# Designing a minibinder for an mRNA interferase from Bacillota

Target sequence: MLRNNWSYRRGDIYLADLGEHRGHIQGGIRPVINIQNNSGSFFGPTLIVVPLTTELKKLKQPTHYVLNKQHGLNEPSMSVAEQIVTINKGQIIKYLGRTSQKHMQRIDESIRASLHLDPEDPFPIPECVEFP

Starting binder: MSLKAVIQQAERMARAGRKDQAVDYLDMLLEMRKAEKDGDIRRSIKANIDGILLIVEEVEDELENQ

The two are predicted to dock like this:
Amino acid sequence: MLRNNWSYRRGDIYLADLGEHRGHIQGGIRPVINIQNNSGSFFGPTLIVVPLTTELKKLKQPTHYVLNKQHGLNEPSMSVAEQIVTINKGQIIKYLGRTSQKHMQRIDESIRASLHLDPEDPFPIPECVEFP
Amino acid sequence: MSLKAVIQQAERMARAGRKDQAVDYLDMLLEMRKAEKDGDIRRSIKANIDGILLIVEEVEDELENQ
């Protein structure tokens, strides 16, 4: 359990209850990584997080990143940047640790890919493709 | 390719620092595991995937420190 004056920081890993699974949207009790800036994390009632899963898939996808050797995680876990979500701080069950600087840099890259924050699209749609 | 051959290629690429090629073979292993019904074989495939992912990270760290 977090103490009353806990300082939420970007890069923290929490075990959180994401609620019911909804189709392809990740749910259940799982680790999440806080990606919100420190001011919002400190002052606000919510965090913006990326969920982790041990069900590895599509490792070439630039929105996926596998964290190895991360303190607080029992096995390799994949961050799923296409499933960025806002949670209430009350959904947090416990603190698991803090992402390493290397892992956080790679997660940042995956977030930029997911939200198209870089000039080039990592998943371009071919110019000649027509949708049915 | 056999399961053994895909594992060997994934490890070889990982140890050679060829991350993109190693990941190609790791994705093949994930699909082979998804299709595999034998629990012991599924567990073996996962153990190999986890081990090769560690190799990829270790080699990547070594190259960044040079």

Every structure and every shift in binding described here is computed, not measured.

## Variant 1

Problem: Binder D27, in helix 2, rests against target loop residues K58 and L59 and hydrogen-bonds to the backbone of L59 and K60. What does D27→W do to the predicted strength of the complex?

Solution: It weakens it greatly, leaving no reliable binding mode. Tryptophan is bulky and cannot accept hydrogen bonds as a carboxylate does, so it probably fits this loop poorly. D27 stays.

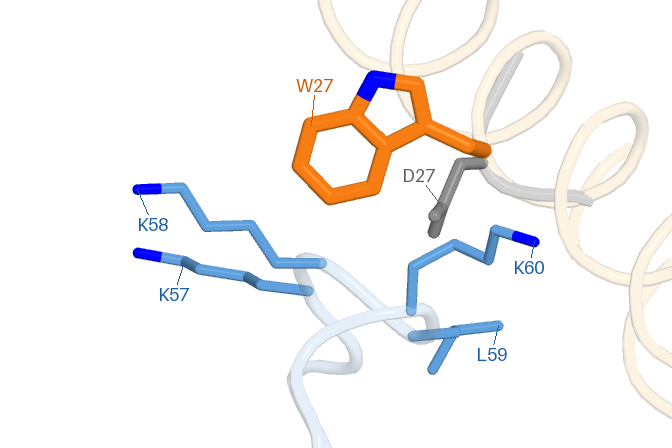
D27→W laid onto the earlier pose near target K57 to K60, with the old side chain gray, the new one orange and target residues blue. Here and below, any dashes link polar atoms that lie close in one sampled model; the text goes by what most predictions agree on, which may be fewer bonds.

## Variant 2

Problem: Asparagine is close to aspartate in size but neutral. How would D27→N change the binder's modelled interaction with the target's K58 to K60 loop?

Solution: It would weaken it sharply, and the binder's placement becomes uncertain. Matching the shape is apparently not enough, which suggests that this lysine-rich loop favors the charged carboxylate. The change is dropped.

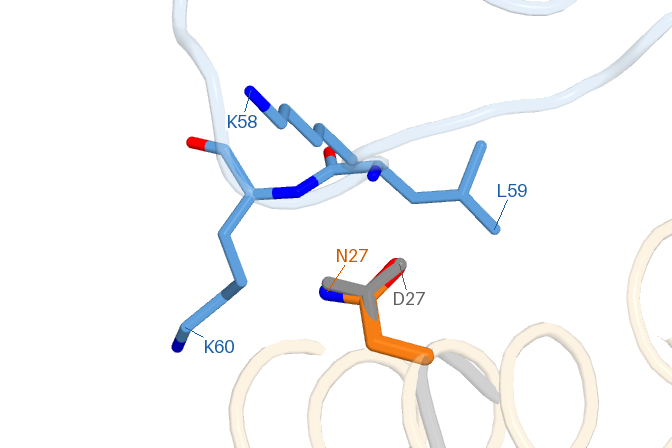
D27→N laid onto the earlier pose near target K58, L59 and K60.

## Variant 3

Problem: Binder D27 also touches the hydrophobic target L59. Is D27→L predicted to enhance binding?

Solution: No, it reduces predicted binding severely, with no trustworthy complex. Any hydrophobic contact leucine offers probably cannot repay the lost hydrogen bonds. The starting binder remains the best design so far.

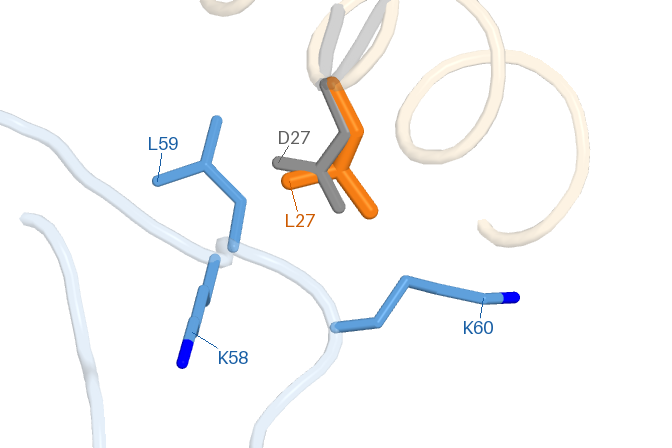
D27→L laid onto the earlier pose near target K58, L59 and K60.

## Variant 4

Problem: Binder L30, in helix 2, nestles against target L56, K57 and L59. Binder E58, in helix 3, forms a salt bridge with target K69. Judge L30→G with E58→W: does predicted binding drop?

Solution: Yes, it drops steeply, and no dependable pose emerges. Glycine removes a hydrophobic side chain and tends to destabilize helices, while tryptophan gives up the charge pair. Either could be responsible, and neither is kept.

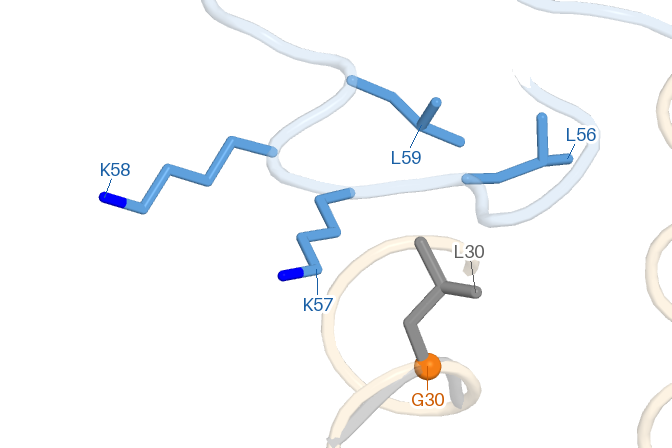
L30→G laid onto the earlier pose near target L56 to L59.

## Variant 5

Problem: In binder helix 3, E57 touches and hydrogen-bonds to target N68, and D61 lies against target K102 in a salt bridge. Describe the change in predicted affinity from E57→N with D61→Y.

Solution: Predicted affinity falls a long way, and the docking is unresolved. Asparagine has less reach than glutamate, and tyrosine puts a large neutral ring beside a lysine. Their effects cannot be separated, and both are discarded.

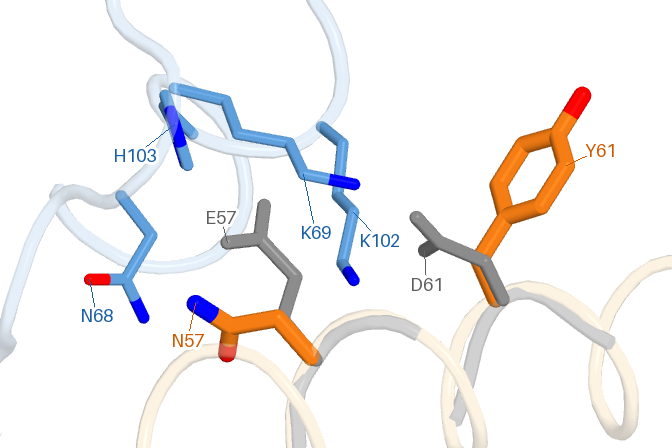
E57→N and D61→Y laid onto the earlier pose near target N68, K69, K102 and H103.

## Variant 6

Problem: Binder L26, in helix 2, leans on target L59. Tag the prediction for L26→M as better, worse or tie.

Solution: Better. M26 keeps the contact with target L59, and binder L53 now meets target V66. The flexible methionine may let the helices settle a little differently, though the link is indirect. This becomes the best design so far.

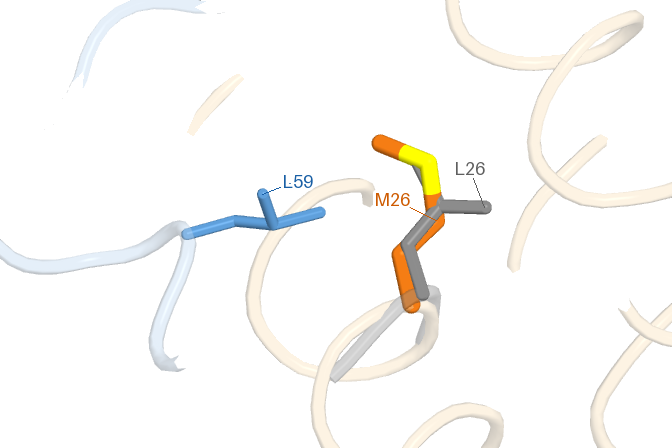
L26→M beside target L59.

## Variant 7

Problem: In the best design so far, L54 sits against target N68 and K69, while binder E57 only grazes target N68, K69, K102 and H103. What does L54→E with E57→P do to the predicted strength of the complex?

Solution: It weakens it greatly, and the binder finds no convincing position. Proline may disrupt helix 3, and glutamate puts a charge where a nonpolar side chain made contact. Neither change is isolated or kept.

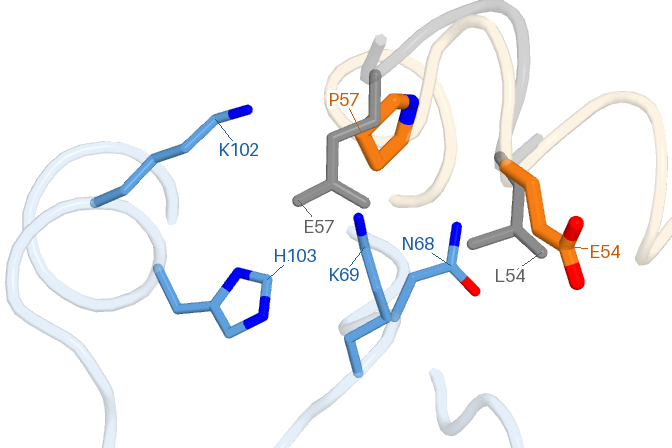
L54→E and E57→P laid onto the earlier pose near target N68, K69, K102 and H103.

## Variant 8

Problem: Binder E64, near the end of helix 3, forms a salt bridge with target R106. How would E64→D change the modelled interaction?

Solution: It likely wouldn't change it. The shorter aspartate only brushes target R106, so this salt bridge seems to contribute little. E64 stays.

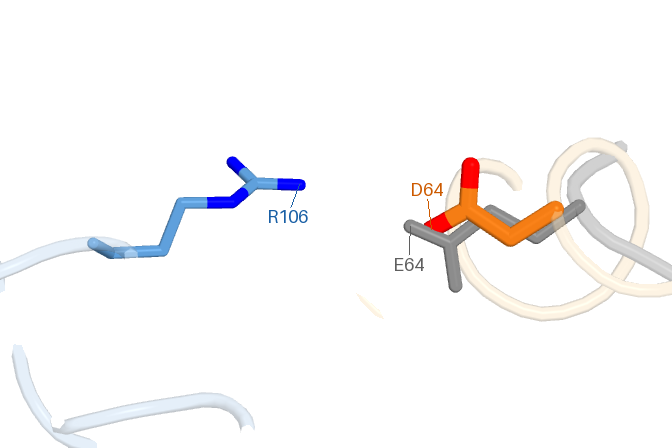
E64→D beside target R106.

## Variant 9

Problem: Binder V23, in helix 2, contacts target L59 and K60. Is V23→F predicted to enhance binding?

Solution: Yes, it enhances predicted binding. F23 touches the same residues, and its ring plausibly covers more of the leucine and the lysine's nonpolar stem. Nearby, binder D20 meets target K60, binder D27 shifts a backbone hydrogen bond from target K60 to K58, and binder L30 loses touch with target K57. F23 is carried forward alongside M26.

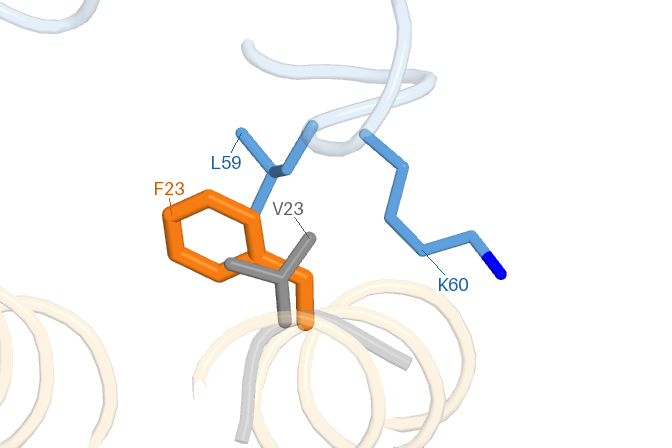
V23→F beside target L59 and K60.

## Variant 10

Problem: Binder M26 lies against target L59, and binder L54 against target N68 and K69. Judge M26→L with L54→M: does predicted binding drop?

Solution: No, it climbs substantially. The restored L26 still contacts target L59, M54 touches target N68 but leaves K69, and binder E57 gains a hydrogen bond to target H103. Helix 3 may be better seated, but neither change can take the credit alone. Both are kept, so the best design so far carries F23, L26 and M54.

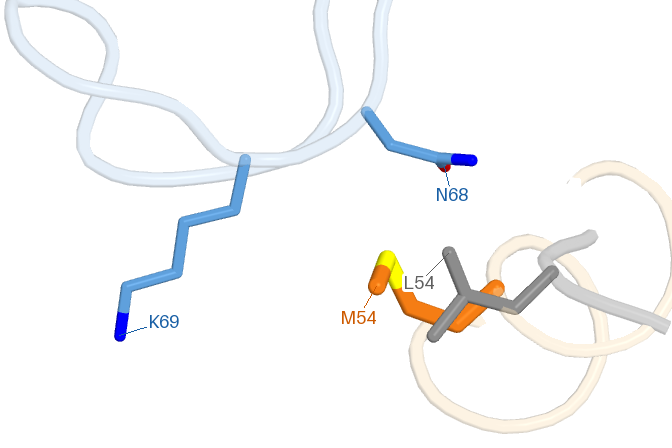
L54→M beside target N68 and K69.

## Variant 11

Problem: Binder E64 now forms salt bridges with target K102 and R106. Describe the change in predicted affinity from E64→A.

Solution: Predicted affinity holds steady. Alanine makes no lasting target contact, while binder E57 picks up a salt bridge with target K102. That may compensate, or the original bridges may be worth little, as is common for exposed charge pairs. The change is not adopted.

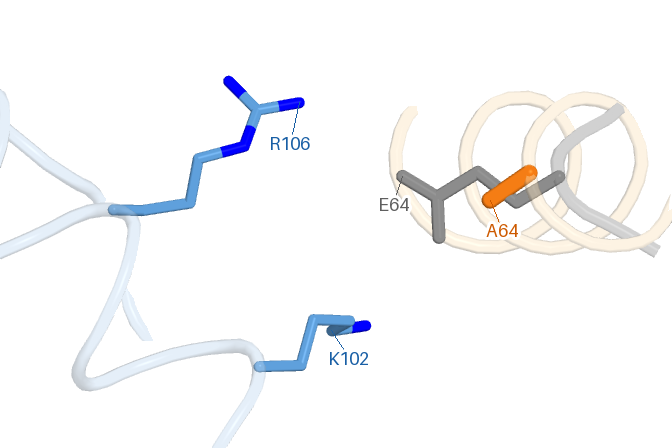
E64→A beside target K102 and R106.

## Variant 12

Problem: Binder E57 hydrogen-bonds to target N68 and H103. Tag the prediction for E57→L as better, worse or tie.

Solution: Worse, by a wide margin. Leucine touches target N68 but cannot make those hydrogen bonds. Binder D50 loses target P76, binder M54 loses target N68, and the backbone of binder L53 no longer bonds to N68, although binder E64 now leans on target K102. The glutamate appears to hold this stretch of helix 3 in place, and it stays.

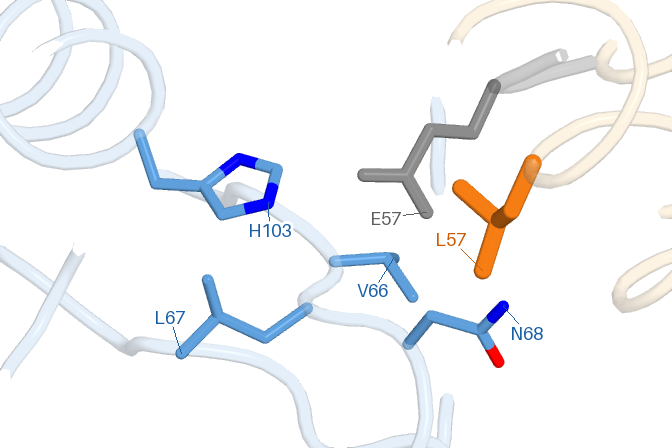
E57→L beside target V66, L67, N68 and H103.

## Variant 13

Problem: Binder E64 pairs with target K102 and R106. What does E64→M do to the predicted strength of the complex?

Solution: Nothing notable. Methionine merely skims target R106, and binder E57 again pairs with target K102. A long nonpolar side chain seems to offer no more than alanine here, so the design is unchanged.

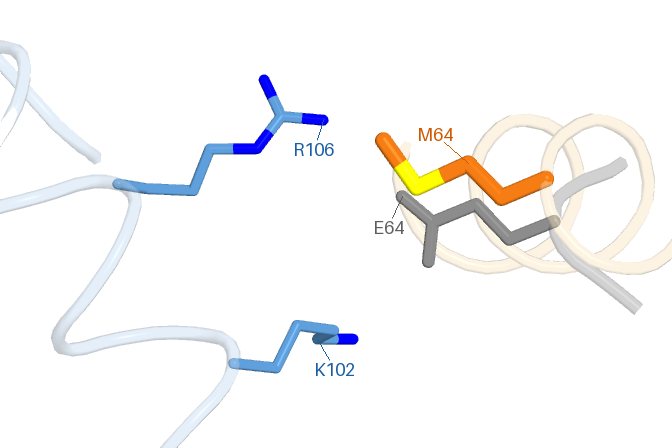
E64→M beside target K102 and R106.

## Variant 14

Problem: Binder D27 lies against target K58 and L59 and hydrogen-bonds to their backbone, while binder D61 forms a salt bridge with target K102. How would D27→S with D61→N change the modelled interaction?

Solution: It would weaken it. S27 hardly reaches target L59, binder L26 loses its contact there, and N61 holds target K102 by a hydrogen bond instead. The earlier results at position 27 make serine a plausible cause, but this pair cannot establish it. Both aspartates stay.

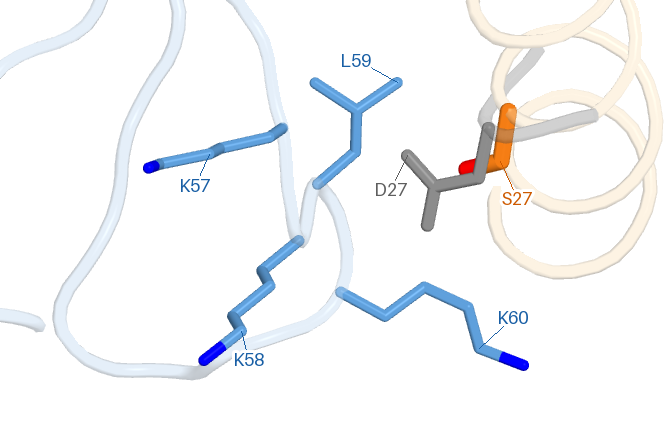
D27→S beside target K57 to K60.

## Variant 15

Problem: Binder D50, in helix 3, rests on target P76. Is D50→Q predicted to enhance binding?

Solution: No, it reduces predicted binding sharply. Glutamine still touches target P76, while binder D27 loses its hydrogen bond to the backbone of target K58. The longer, neutral side chain may shift the binder, but the contacts do not explain so large a loss. D50 stays.

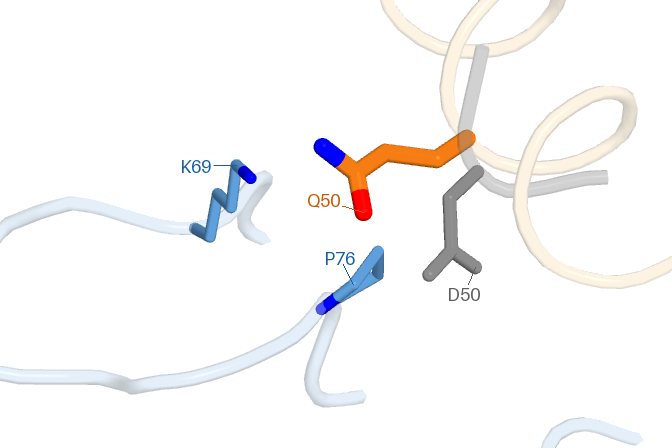
D50→Q beside target K69 and P76.

## Variant 16

Problem: Binder L53, in helix 3, fits against target V66 and P76, and its backbone hydrogen-bonds to target N68. Judge L53→T: does predicted binding drop?

Solution: Yes, it drops steeply, with no reliable arrangement of the chains. Threonine is shorter, more polar and less suited to a helix, so it probably leaves this hydrophobic patch poorly covered. L53 stays.

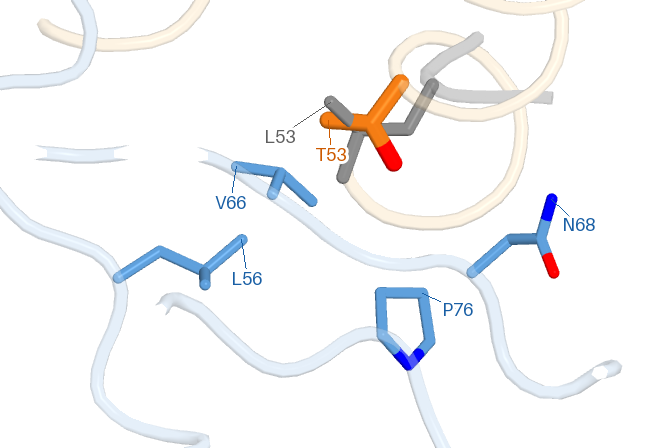
L53→T laid onto the earlier pose near target L56, V66, N68 and P76.

## Variant 17

Problem: In the best design so far, E64 bridges to both K102 and R106 of the target. Describe the change in predicted affinity from E64→D in this setting.

Solution: Predicted affinity holds steady. This time aspartate keeps both salt bridges. Since variants with and without them fare alike, position 64 appears permissive. E64 is retained.

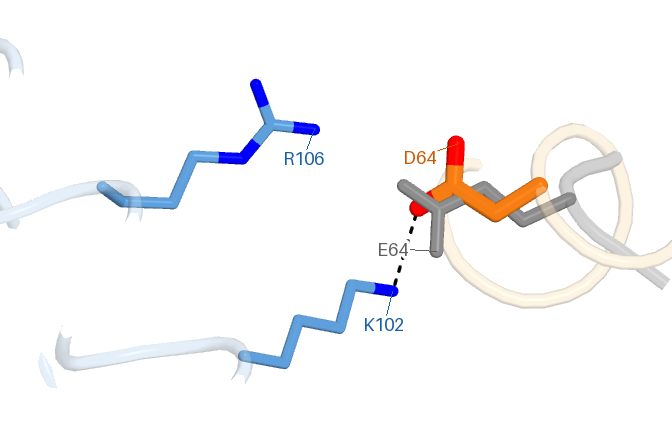
E64→D beside target K102 and R106.

## Variant 18

Problem: Binder D61 forms a salt bridge with target K102. Tag the prediction for D61→E as better, worse or tie.

Solution: Tie. Glutamate keeps the charge but makes only glancing contact with target K102, suggesting that a close pairing is not essential here. D61 is retained.

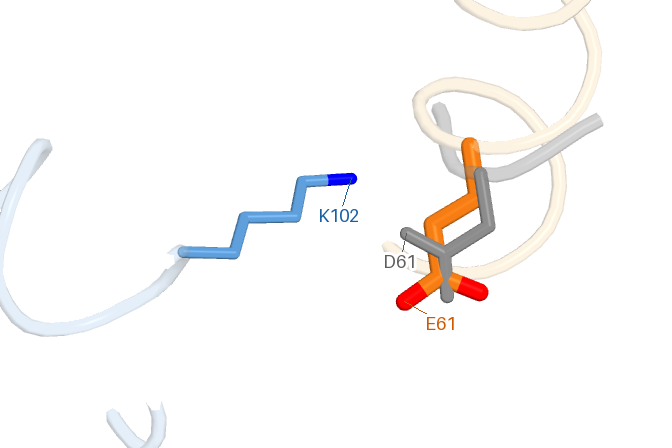
D61→E beside target K102.

## What this target wants from a binder

The best design overall comes from variant 10 and differs from the start by V23→F and L54→M. It is predicted to bind far better, with a confidently modelled interface.

Final binder: MSLKAVIQQAERMARAGRKDQAFDYLDMLLEMRKAEKDGDIRRSIKANIDGILMIVEEVEDELENQ

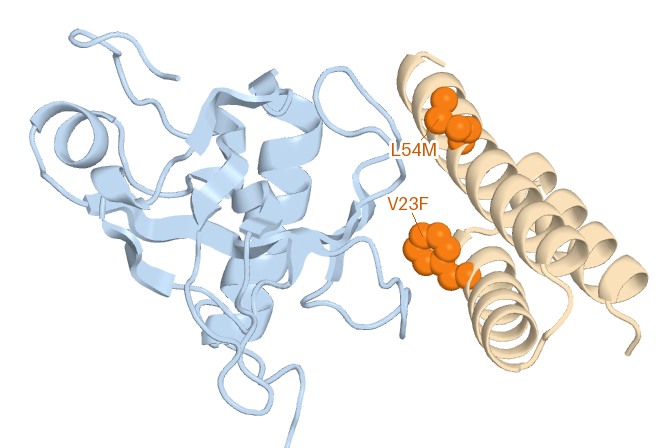
The whole final complex, with the target pale blue, the binder pale orange and the side chains that differ from the start as orange spheres.

On binder helix 2, the predictions favor aspartate at 27, hydrogen-bonded to the backbone of target K58 and L59, with hydrophobic neighbors gathered around that leucine. Phenylalanine does better than valine at 23, and either leucine or methionine serves at 26. Binder L30 completes the patch, though its contribution is not isolated.

On binder helix 3, they favor leucine at 53 against target V66 and P76, glutamate at 57 to bond with target N68 and H103, and aspartate over glutamine at 50. Methionine at 54, beside target N68, is favored in combination with L26.

The acidic end of that helix, facing target K102 and R106, looks more forgiving. Position 61 accepts either acid, and 64 also accepts alanine or methionine.

The predictions argue against removing the carboxylate at 27, even for the similarly shaped asparagine, against threonine at 53 and against leucine at 57. Glycine and proline within the contacting helices are also best avoided, although here each appears only alongside another change.